Target, an unannotated bacterial protein or one domain of it: MADPIIPVVLWRPHCPFCRMLFSGIEQHGLKVELRNIWEDDEARTLLNQRIGSETVPSVLVGDEILVNPSITELMAVMREANK

Starting antibody Fv, with heavy (HC) and light (LC) chains each numbered sequentially: VH: EVQLVESGGGLVQPGGSLRLSCAASGFTFSSNAMNWVRQAPGKGLEWVGEILIKMLGYTTHYAESVKGRFTISRDDSKNSLYLQMNSLKTEDTAVYYCARLDEGPEDDGSNNVQFDPWGQGTTVTVSS VL: DIVMTQTPLSLSVTPGQPASISCKSSQSLLDDMGHTYLNWVLQKPGQSPQRLIYEVSNRASGVPDRFSGSGSGTDFTLKISRVEAEDVGVYYCMQADGPITFGQGTKLEIK

The predicted pose of the binder on its target:
């Protein structure tokens, strides 16, 4: 029996779209891991490797990465991934 | 009305410590990143540091000039921001402002990342 | 840190005449989402700083139409089409694309 997937949110300070996604995450009580690419070189490197840029917010859900998702889009991908 | 009021400034000797406070009202304090900005006499504005919201672990960032000596904290239940200043130097003499980082997408497609409001400031003088 | 360099550092203008302030950054302020968090801040004599322009060209609420901002990349400009007595003060550019930094300030005076 597999554990639920915990999405990994790649973010930075001074990021209006990150702020918007955080509000949705909090409102829906979604459990996430947060990685600040300004202070986490591994996260910053991973983001560049996966999408070729430092675009944030970006969310890892298992093997997939979502670039600037809405909370609705994130939750839909989460439901599919946890099937 | 949205308001920030600093307090706790004063005269202190080099090597001393001082704690500044900033009282917030008129907005949801816990939802906003908060900042300290200072202005030495006759000089320009210098960013001191920031503290983020609870969801982001209350993460802090500091200007290199104050790193290791200053600590920013907040108490969301009291709508209050703090600046603990240790090992003070004469070059820390300034008016200290607190400021709310107003950030978010706007309906017209622009993005806002600016300070609004600013407090009135509190004066710190570090002198022998 | 991103260094912000303003010119001129002081400006004396006859009322009704235009004013222009330059701000240059040490690196591009264009982020990977295509946004530039370049702001202008005004500090009137004896007052706290106040917002003026955000994201290069957008006037903050309550800012008169005579203020306009422009630029891209590393070069930015604040213009006042017709300077009025109430415009005196120190103008700062400020970037928030990285850890926040300010320009040195430009003091605007009426002559």
């Amino acid at each position: 029996m597999a554990d639920p997937i915990i999405p990994v949110v790649l973010w930075r300070p001074h990021c209006p779209f990150c702020r918007m996604l955080f509000s949705g995450i909090e409102q829906h009580g979604l459990k996430v891991e947060l990685r600040n690419i300004w202070e986490d070189d591994e996260a910053r490197t991973l983001l560049n490797q996966r999408i070729g840029s430092e675009t944030v917010p970006s969310v890892l859900v298992g093997d997939e990465i979502l670039v600037n998702p809405s909370i609705t889009e994130l939750m839909a991908v989460m439901r599919e991934a946890n099937k | 009305e949205v308001q920030l009021v600093e307090s706790g400034g004063g005269l202190v000797q080099p090597g001393g410590s001082l704690r500044l406070s900033c009282a917030a009202s008129g907005f949801t304090f816990s939802s906003n990143a908060m900042n300290w900005v200072r202005q030495a006499p006759g000089k320009g504005l210098e960013w001191v540091g920031e503290i983020l919201i609870k969801m982001l672990g209350y993460t802090t960032h500091y200007a290199e000039s104050v790193k290791g000596r200053f600590t920013i904290s907040r108490d969301d239940s009291k709508n209050s921001l703090y600046l603990q200043m240790n090992s003070l130097k004469t070059e820390d003499t300034a008016v200290y402002y607190c400021a709310r980082l107003d950030e978010g997408p706007e309906d017209d497609g622009s993005n806002n990342v600016q300070f609004d409001p600013w407090g009135q400031g509190t004066t710190v003088t570090v002198s022998s | 840190d991103i260094v912000m360099t303003q010119t001129p550092l002081s400006l004396s203008v006859t009322p009704g005449q235009p004013a222009s302030i330059s701000c240059k950054s040490s690196q591009s302020l264009l982020d990977d989402m295509g946004h530039t968090y370049l702001n202008w801040v005004l500090q009137k004599p004896g007052q706290s700083p106040q917002r003026l322009i955000y994201e290069v060209s957008n006037r903050a609420s309550g800012v008169p139409d005579r203020f306009s901002g422009s630029g891209s990349g590393t070069d930015f400009t604040l213009k006042i089409s017709r300077v009025e007595a109430e415009d005196v003060g120190v103008y700062y550019c400020m970037q928030a694309d990285g850890p926040i930094t300010f320009g040195q300030g430009t003091k605007l005076e009426i002559k």

All structures and binding effects were computed rather than measured, and could be mistaken.

## Candidate 1

LC D32→E lengthened an aspartate that hydrogen-bonded to the backbone of target E54, close to that residue's negative charge. In the model, this rendered the binder about as sticky as before. E32 touched target E54 without the hydrogen bond, and any charge repulsion presumably persisted. The start remained the current lead.

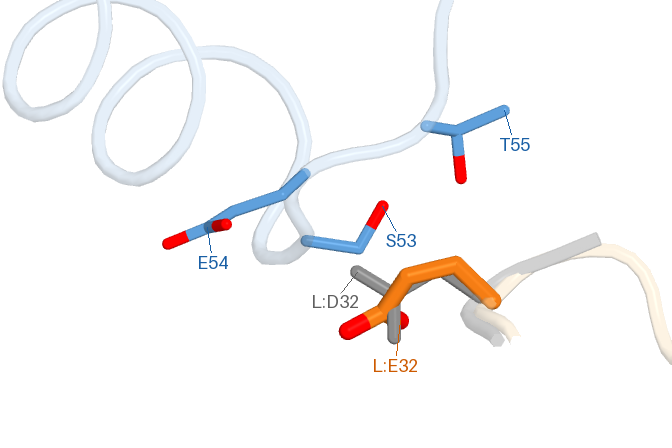
LC D32→E, with the old side chain gray, the new one orange, and target S53, E54 and T55 blue. Only one of the repeated predictions is pictured each time, with dashes for its possible hydrogen bonds; only those that persist from model to model count as bonds in the text.

## Candidate 2

HC L56→I reshaped a side chain resting against target W11 and F22. Probably, this left the binder holding on about as tightly, and it was not kept. I56 retained both aromatic partners and reached target L34, apparently an even hydrophobic trade.

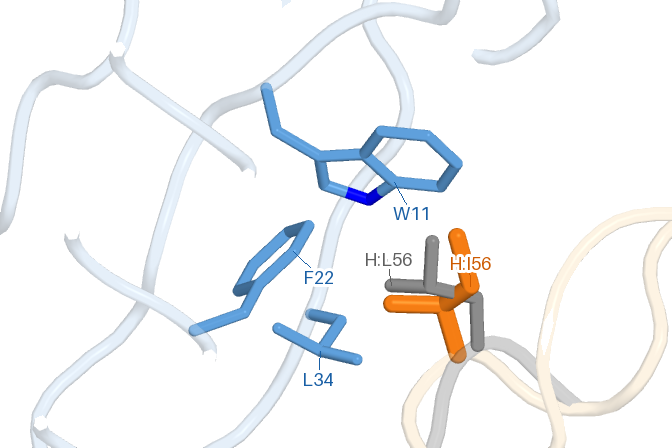
HC L56→I beside target W11, F22 and L34.

## Candidate 3

HC P105→M + LC M33→H + LC Y37→D altered three contact residues. HC P105 had touched target P16, F17 and M20; LC M33, target F17, T55 and N68; and LC Y37, target P16. Given these changes, the binder was predicted to bind much as before, and none was kept. H33 added a hydrogen bond to the backbone of target V56, but M105 retained only target F17 and D37 merely grazed target H14. Gains and losses may have cancelled.

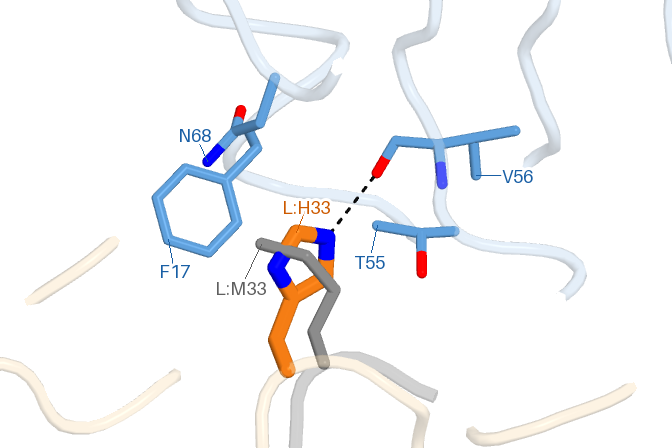
LC M33→H among target F17, T55, V56 and N68.

## Candidate 4

HC S31→L replaced a serine whose backbone hydrogen-bonded to target R19. As modelled, the binder became no more or less sticky, so serine stayed. L31 made the same bond, which plausibly explained the tie, since the side chain took no part in it.

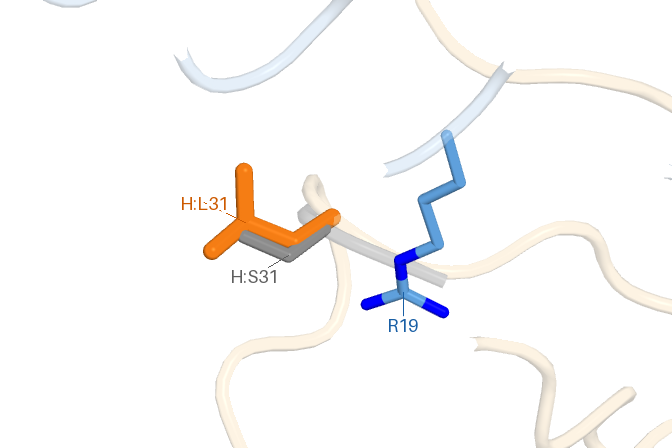
HC S31→L near target R19.

## Candidate 5

LC Y37→L removed a ring lying against target P16. The prediction left the binder binding far less tightly, and the change was dropped. L37 touched target P16 and F17, but the binder shifted, pulling HC P105 off both. That rearrangement seemed a likelier cause than loss of the ring alone, since aspartate had been tolerated here within candidate 3.

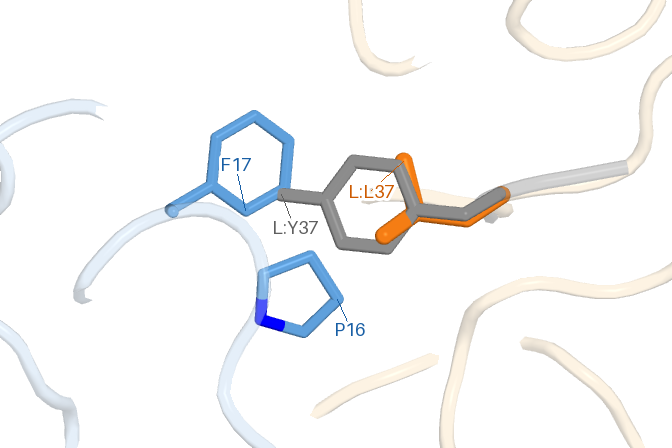
LC Y37→L near target P16 and F17, with the old binder laid onto the new pose.

## Candidate 6

HC L56→V shortened the leucine contacting target W11 and F22. With valine, the binder was expected to bind better, and it became the current lead. V56 kept both partners, while HC L52 gained contact with target P13. A hydrophobic side chain smaller than leucine or isoleucine may have let this CDR-H2 loop settle more snugly.

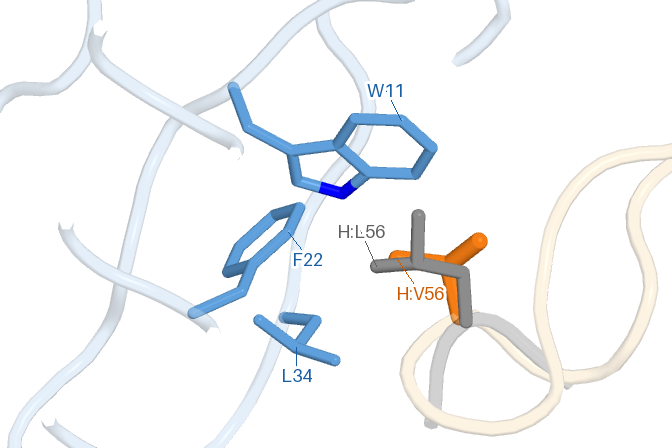
HC L56→V beside target W11, F22 and L34.

## Candidate 7

LC D32→Y replaced an aspartate that, in the current lead, touched target S53 and T55 and hydrogen-bonded to the backbone of target E54. Computed stickiness was about the same, and aspartate stayed. Y32 lay against target S53 and E54, perhaps offsetting the lost bond with ring contact and less charge repulsion.

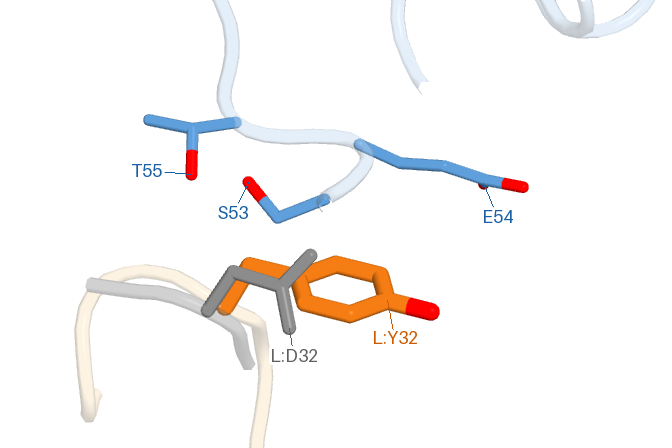
LC D32→Y beside target S53, E54 and T55.

## Candidate 8

HC E103→L removed a glutamate that hydrogen-bonded to the backbone of target C15 and lay against target R19. This was predicted to leave binding far looser, and was rejected. L103 found no stable partner, and the binder moved, losing the hydrogen bonds from HC S31 to target R19 and HC E50 to target H14. A polar, negative group beside the arginine had probably helped anchor CDR-H3.

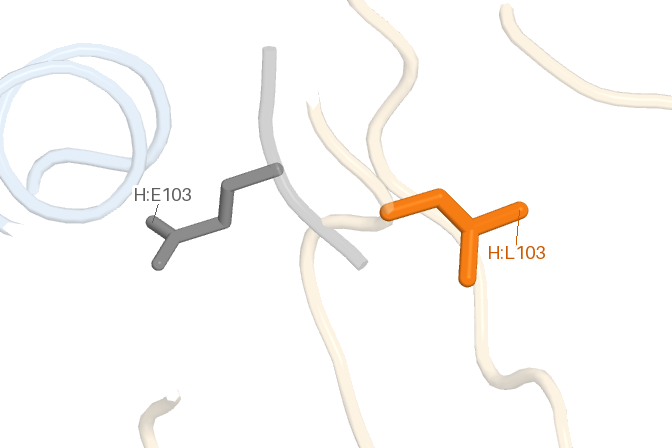
HC E103→L, with the old binder laid onto the new pose and no target residue near enough to draw.

## Candidate 9

HC S31→Y put a ring at the position whose backbone bonded to target R19. Given tyrosine, the binder was expected to bind worse, so serine stayed. In a shifted pose, the Y31 backbone bonded to target S23 and the residue met target E26 and Q27, while HC L52 left target W11 and P13. Unlike leucine, the ring may have been too large for the original arrangement.

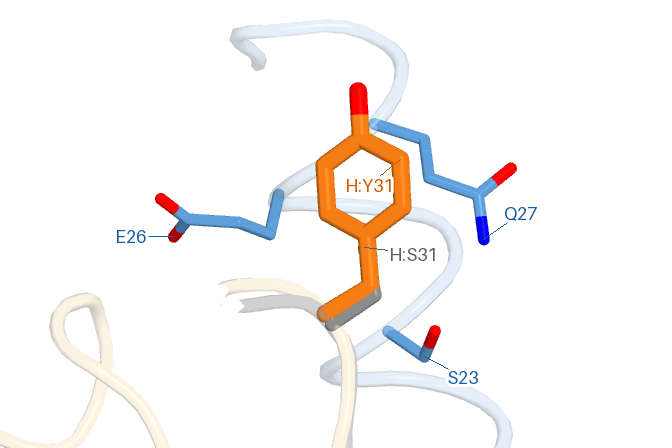
HC S31→Y near target S23, E26 and Q27, with the old binder laid onto the new pose.

## Candidate 10

HC E103→Y + LC D32→L + LC P99→R replaced residues contacting, respectively, target C15 and R19, target S53 through T55, and target W38. In the model, the trio rendered the binder less sticky, and it was dropped. Y103 spread over target H14, C15, P16 and R19, trading its hydrogen bond to C15 for a backbone one to R19. L32 kept its neighbours without the hydrogen bond, and R99 only brushed target H14 and W38. Losing proline against tryptophan may have hurt, but no change was isolated.

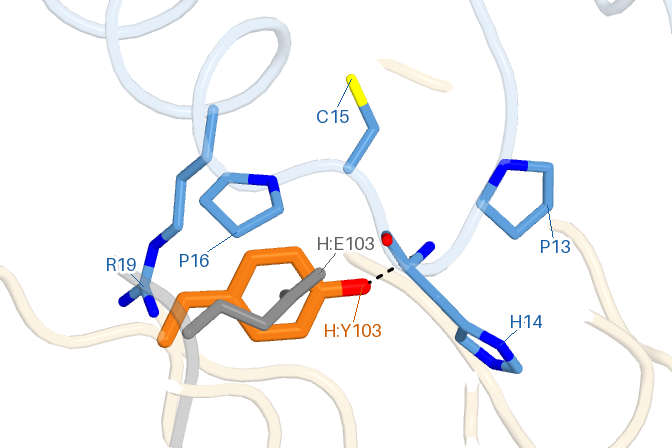
HC E103→Y among target P13, H14, C15, P16 and R19.

## Candidate 11

HC L101→M exchanged a leucine that only grazed target H14. The computed result was far weaker binding, and leucine stayed. M101 made only glancing contact with target R19, so the contacts did not explain the loss.

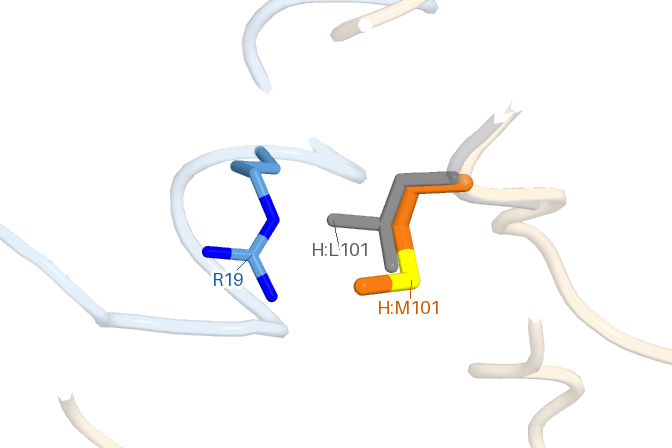
HC L101→M near target R19, with the old binder laid onto the new pose.

## Candidate 12

HC G104→L added a side chain where glycine had skimmed target P16. With it, the binder was predicted to bind far worse, and it was rejected. L104 scarcely reached target S23 and Q27 in a displaced pose that separated HC V56 from target W11 and HC S31 from target R19. Leucine possibly fitted poorly in this version of the loop.

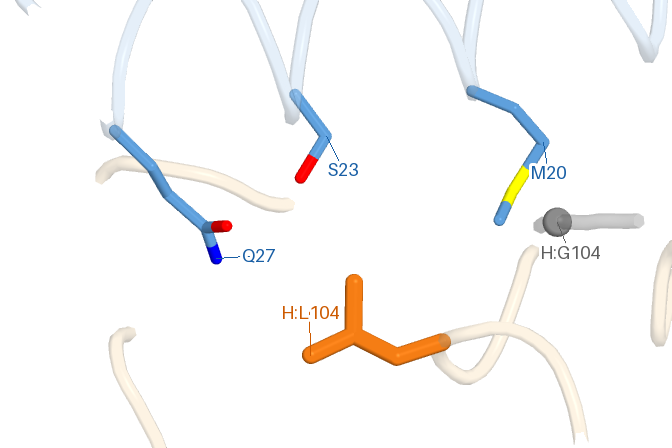
HC G104→L near target M20, S23 and Q27, with the old binder laid onto the new pose.

## Candidate 13

HC V56→I + HC G104→V + LC H35→Y altered the valine against target W11 and F22, the glycine grazing target P16 and a histidine grazing target F17. As modelled, these rendered the binder far less sticky, and none was kept. Y35 settled against target F17, but I56 traded target W11 for L34, V104 had no steady partner, and HC E103 lost its bond to target C15. Earlier single changes cast suspicion on both HC positions without apportioning the loss.

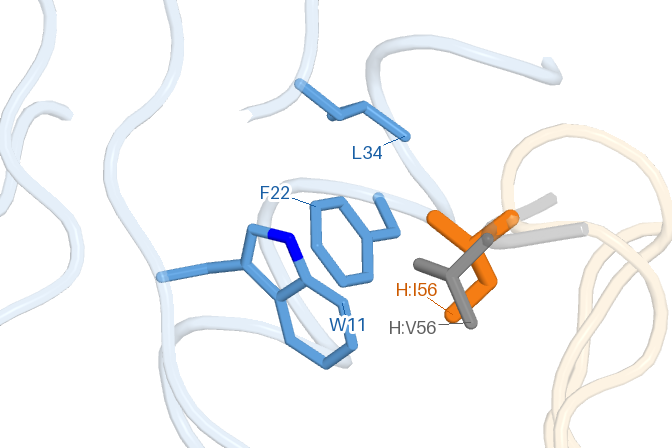
HC V56→I beside target W11, F22 and L34.

## Candidate 14

HC M55→F replaced a methionine resting on F22 and I25 in a target helix. The prediction left the binder binding more tightly, making this the current lead. F55 kept both contacts and added target E26 and L34. Its broad, rigid ring probably covered this largely hydrophobic patch more fully.

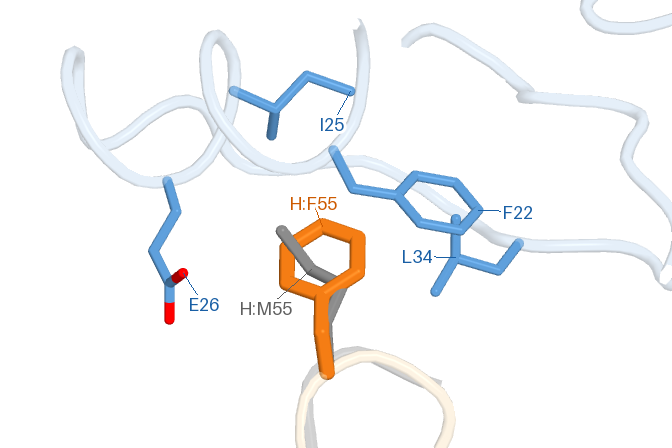
HC M55→F among target F22, I25, E26 and L34.

## Candidate 15

LC H35→V replaced the histidine at the edge of target F17. Given valine, the binder was expected to bind about the same, so histidine stayed. V35 made firmer contact with target F17 while HC N111 lost target P16, possibly an even exchange.

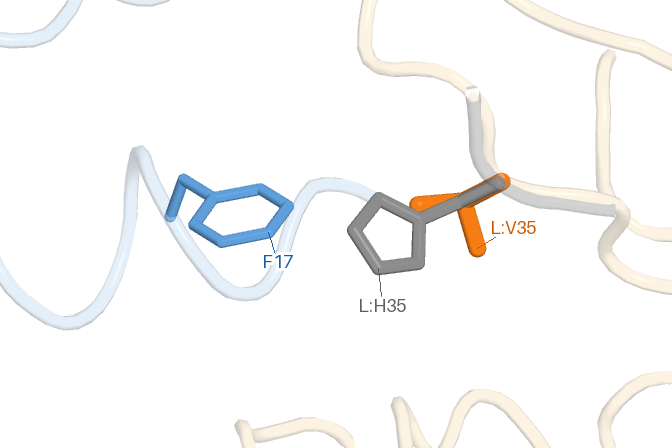
LC H35→V beside target F17.

## Candidate 16

HC S31→D + HC P105→I + LC D97→L changed the proline against target P16, F17 and M20, plus two residues making backbone hydrogen bonds, HC S31 to target R19 and LC D97 to target R12. In the model, the set rendered the binder stickier, and all three entered the current lead.

D31 and I105 kept their predecessors' contacts. L97 lost its bond, but LC Y37 left target P16 and bonded to target R12. HC H61 traded target P13 for W38, and HC L101 closed on target H14. Negative charge near target R19 or fuller hydrophobic contact by isoleucine may have helped, though no change could be credited alone.

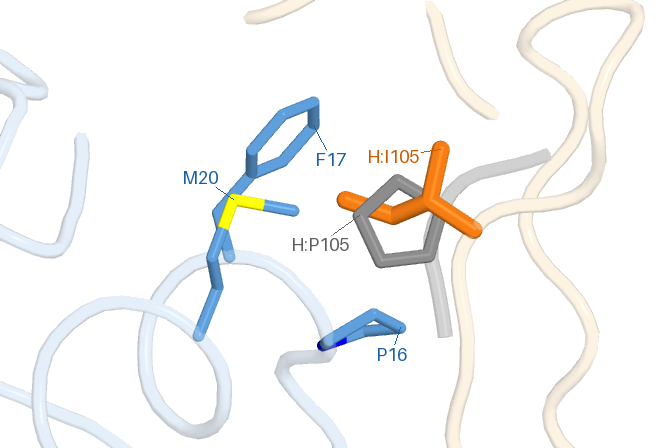
HC P105→I against target P16, F17 and M20.

## Candidate 17

HC G104→M replaced the glycine skimming target P16. Predicted binding stayed about as tight, and glycine was retained. M104 likewise only brushed target P16. Its flexible, unbranched chain may have fitted more easily than leucine or valine, although the neighbouring HC residue 105 had also changed since those candidates.

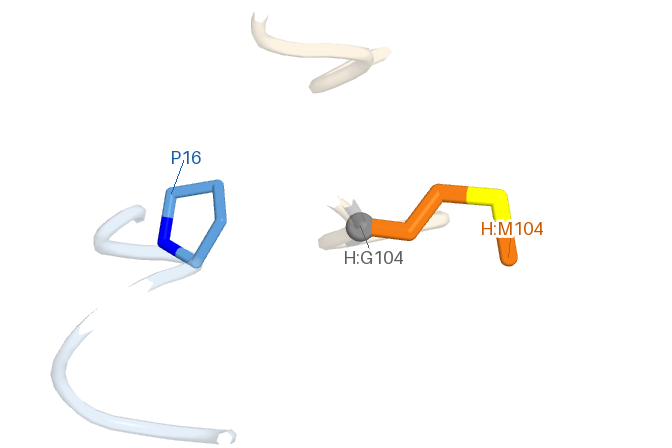
HC G104→M near target P16.

## What the predictions favored

The best design was candidate 16, carrying HC S31→D + HC M55→F + HC L56→V + HC P105→I + LC D97→L. It was predicted to bind far better than the start, with a confidently modelled interface.

Final sequence: VH: EVQLVESGGGLVQPGGSLRLSCAASGFTFSDNAMNWVRQAPGKGLEWVGEILIKFVGYTTHYAESVKGRFTISRDDSKNSLYLQMNSLKTEDTAVYYCARLDEGIEDDGSNNVQFDPWGQGTTVTVSS VL: DIVMTQTPLSLSVTPGQPASISCKSSQSLLDDMGHTYLNWVLQKPGQSPQRLIYEVSNRASGVPDRFSGSGSGTDFTLKISRVEAEDVGVYYCMQALGPITFGQGTKLEIK

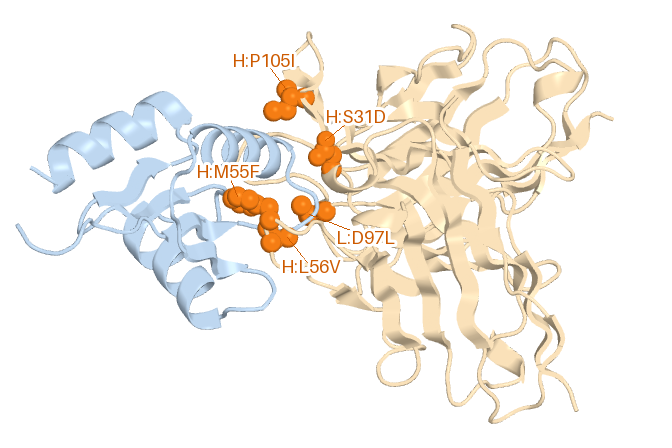
The final complex, with the target pale blue, the binder pale orange and side chains differing from the start as orange spheres.

The predictions favored hydrophobic cover on two target patches. Around target W11, F22, I25 and L34, they preferred an aromatic ring at HC 55 and a small valine at HC 56. Target P16, F17 and M20 took a nonpolar residue at HC 105, with isoleucine supported only as part of a combination.

Polar contacts framed these patches: HC E103 formed a salt bridge with target R19, LC D31 and Y37 engaged target R12, and HC E50 and the backbones of LC A96 and G98 hydrogen-bonded to target H14. LC 32 and 35 tolerated the single changes tried, without gain.

The predictions favored keeping HC E103 and L101, and avoiding tyrosine at HC 31, leucine at LC 37 and probably branched side chains at HC 104. New contacts did not compensate when they came with a shift away from the established pose.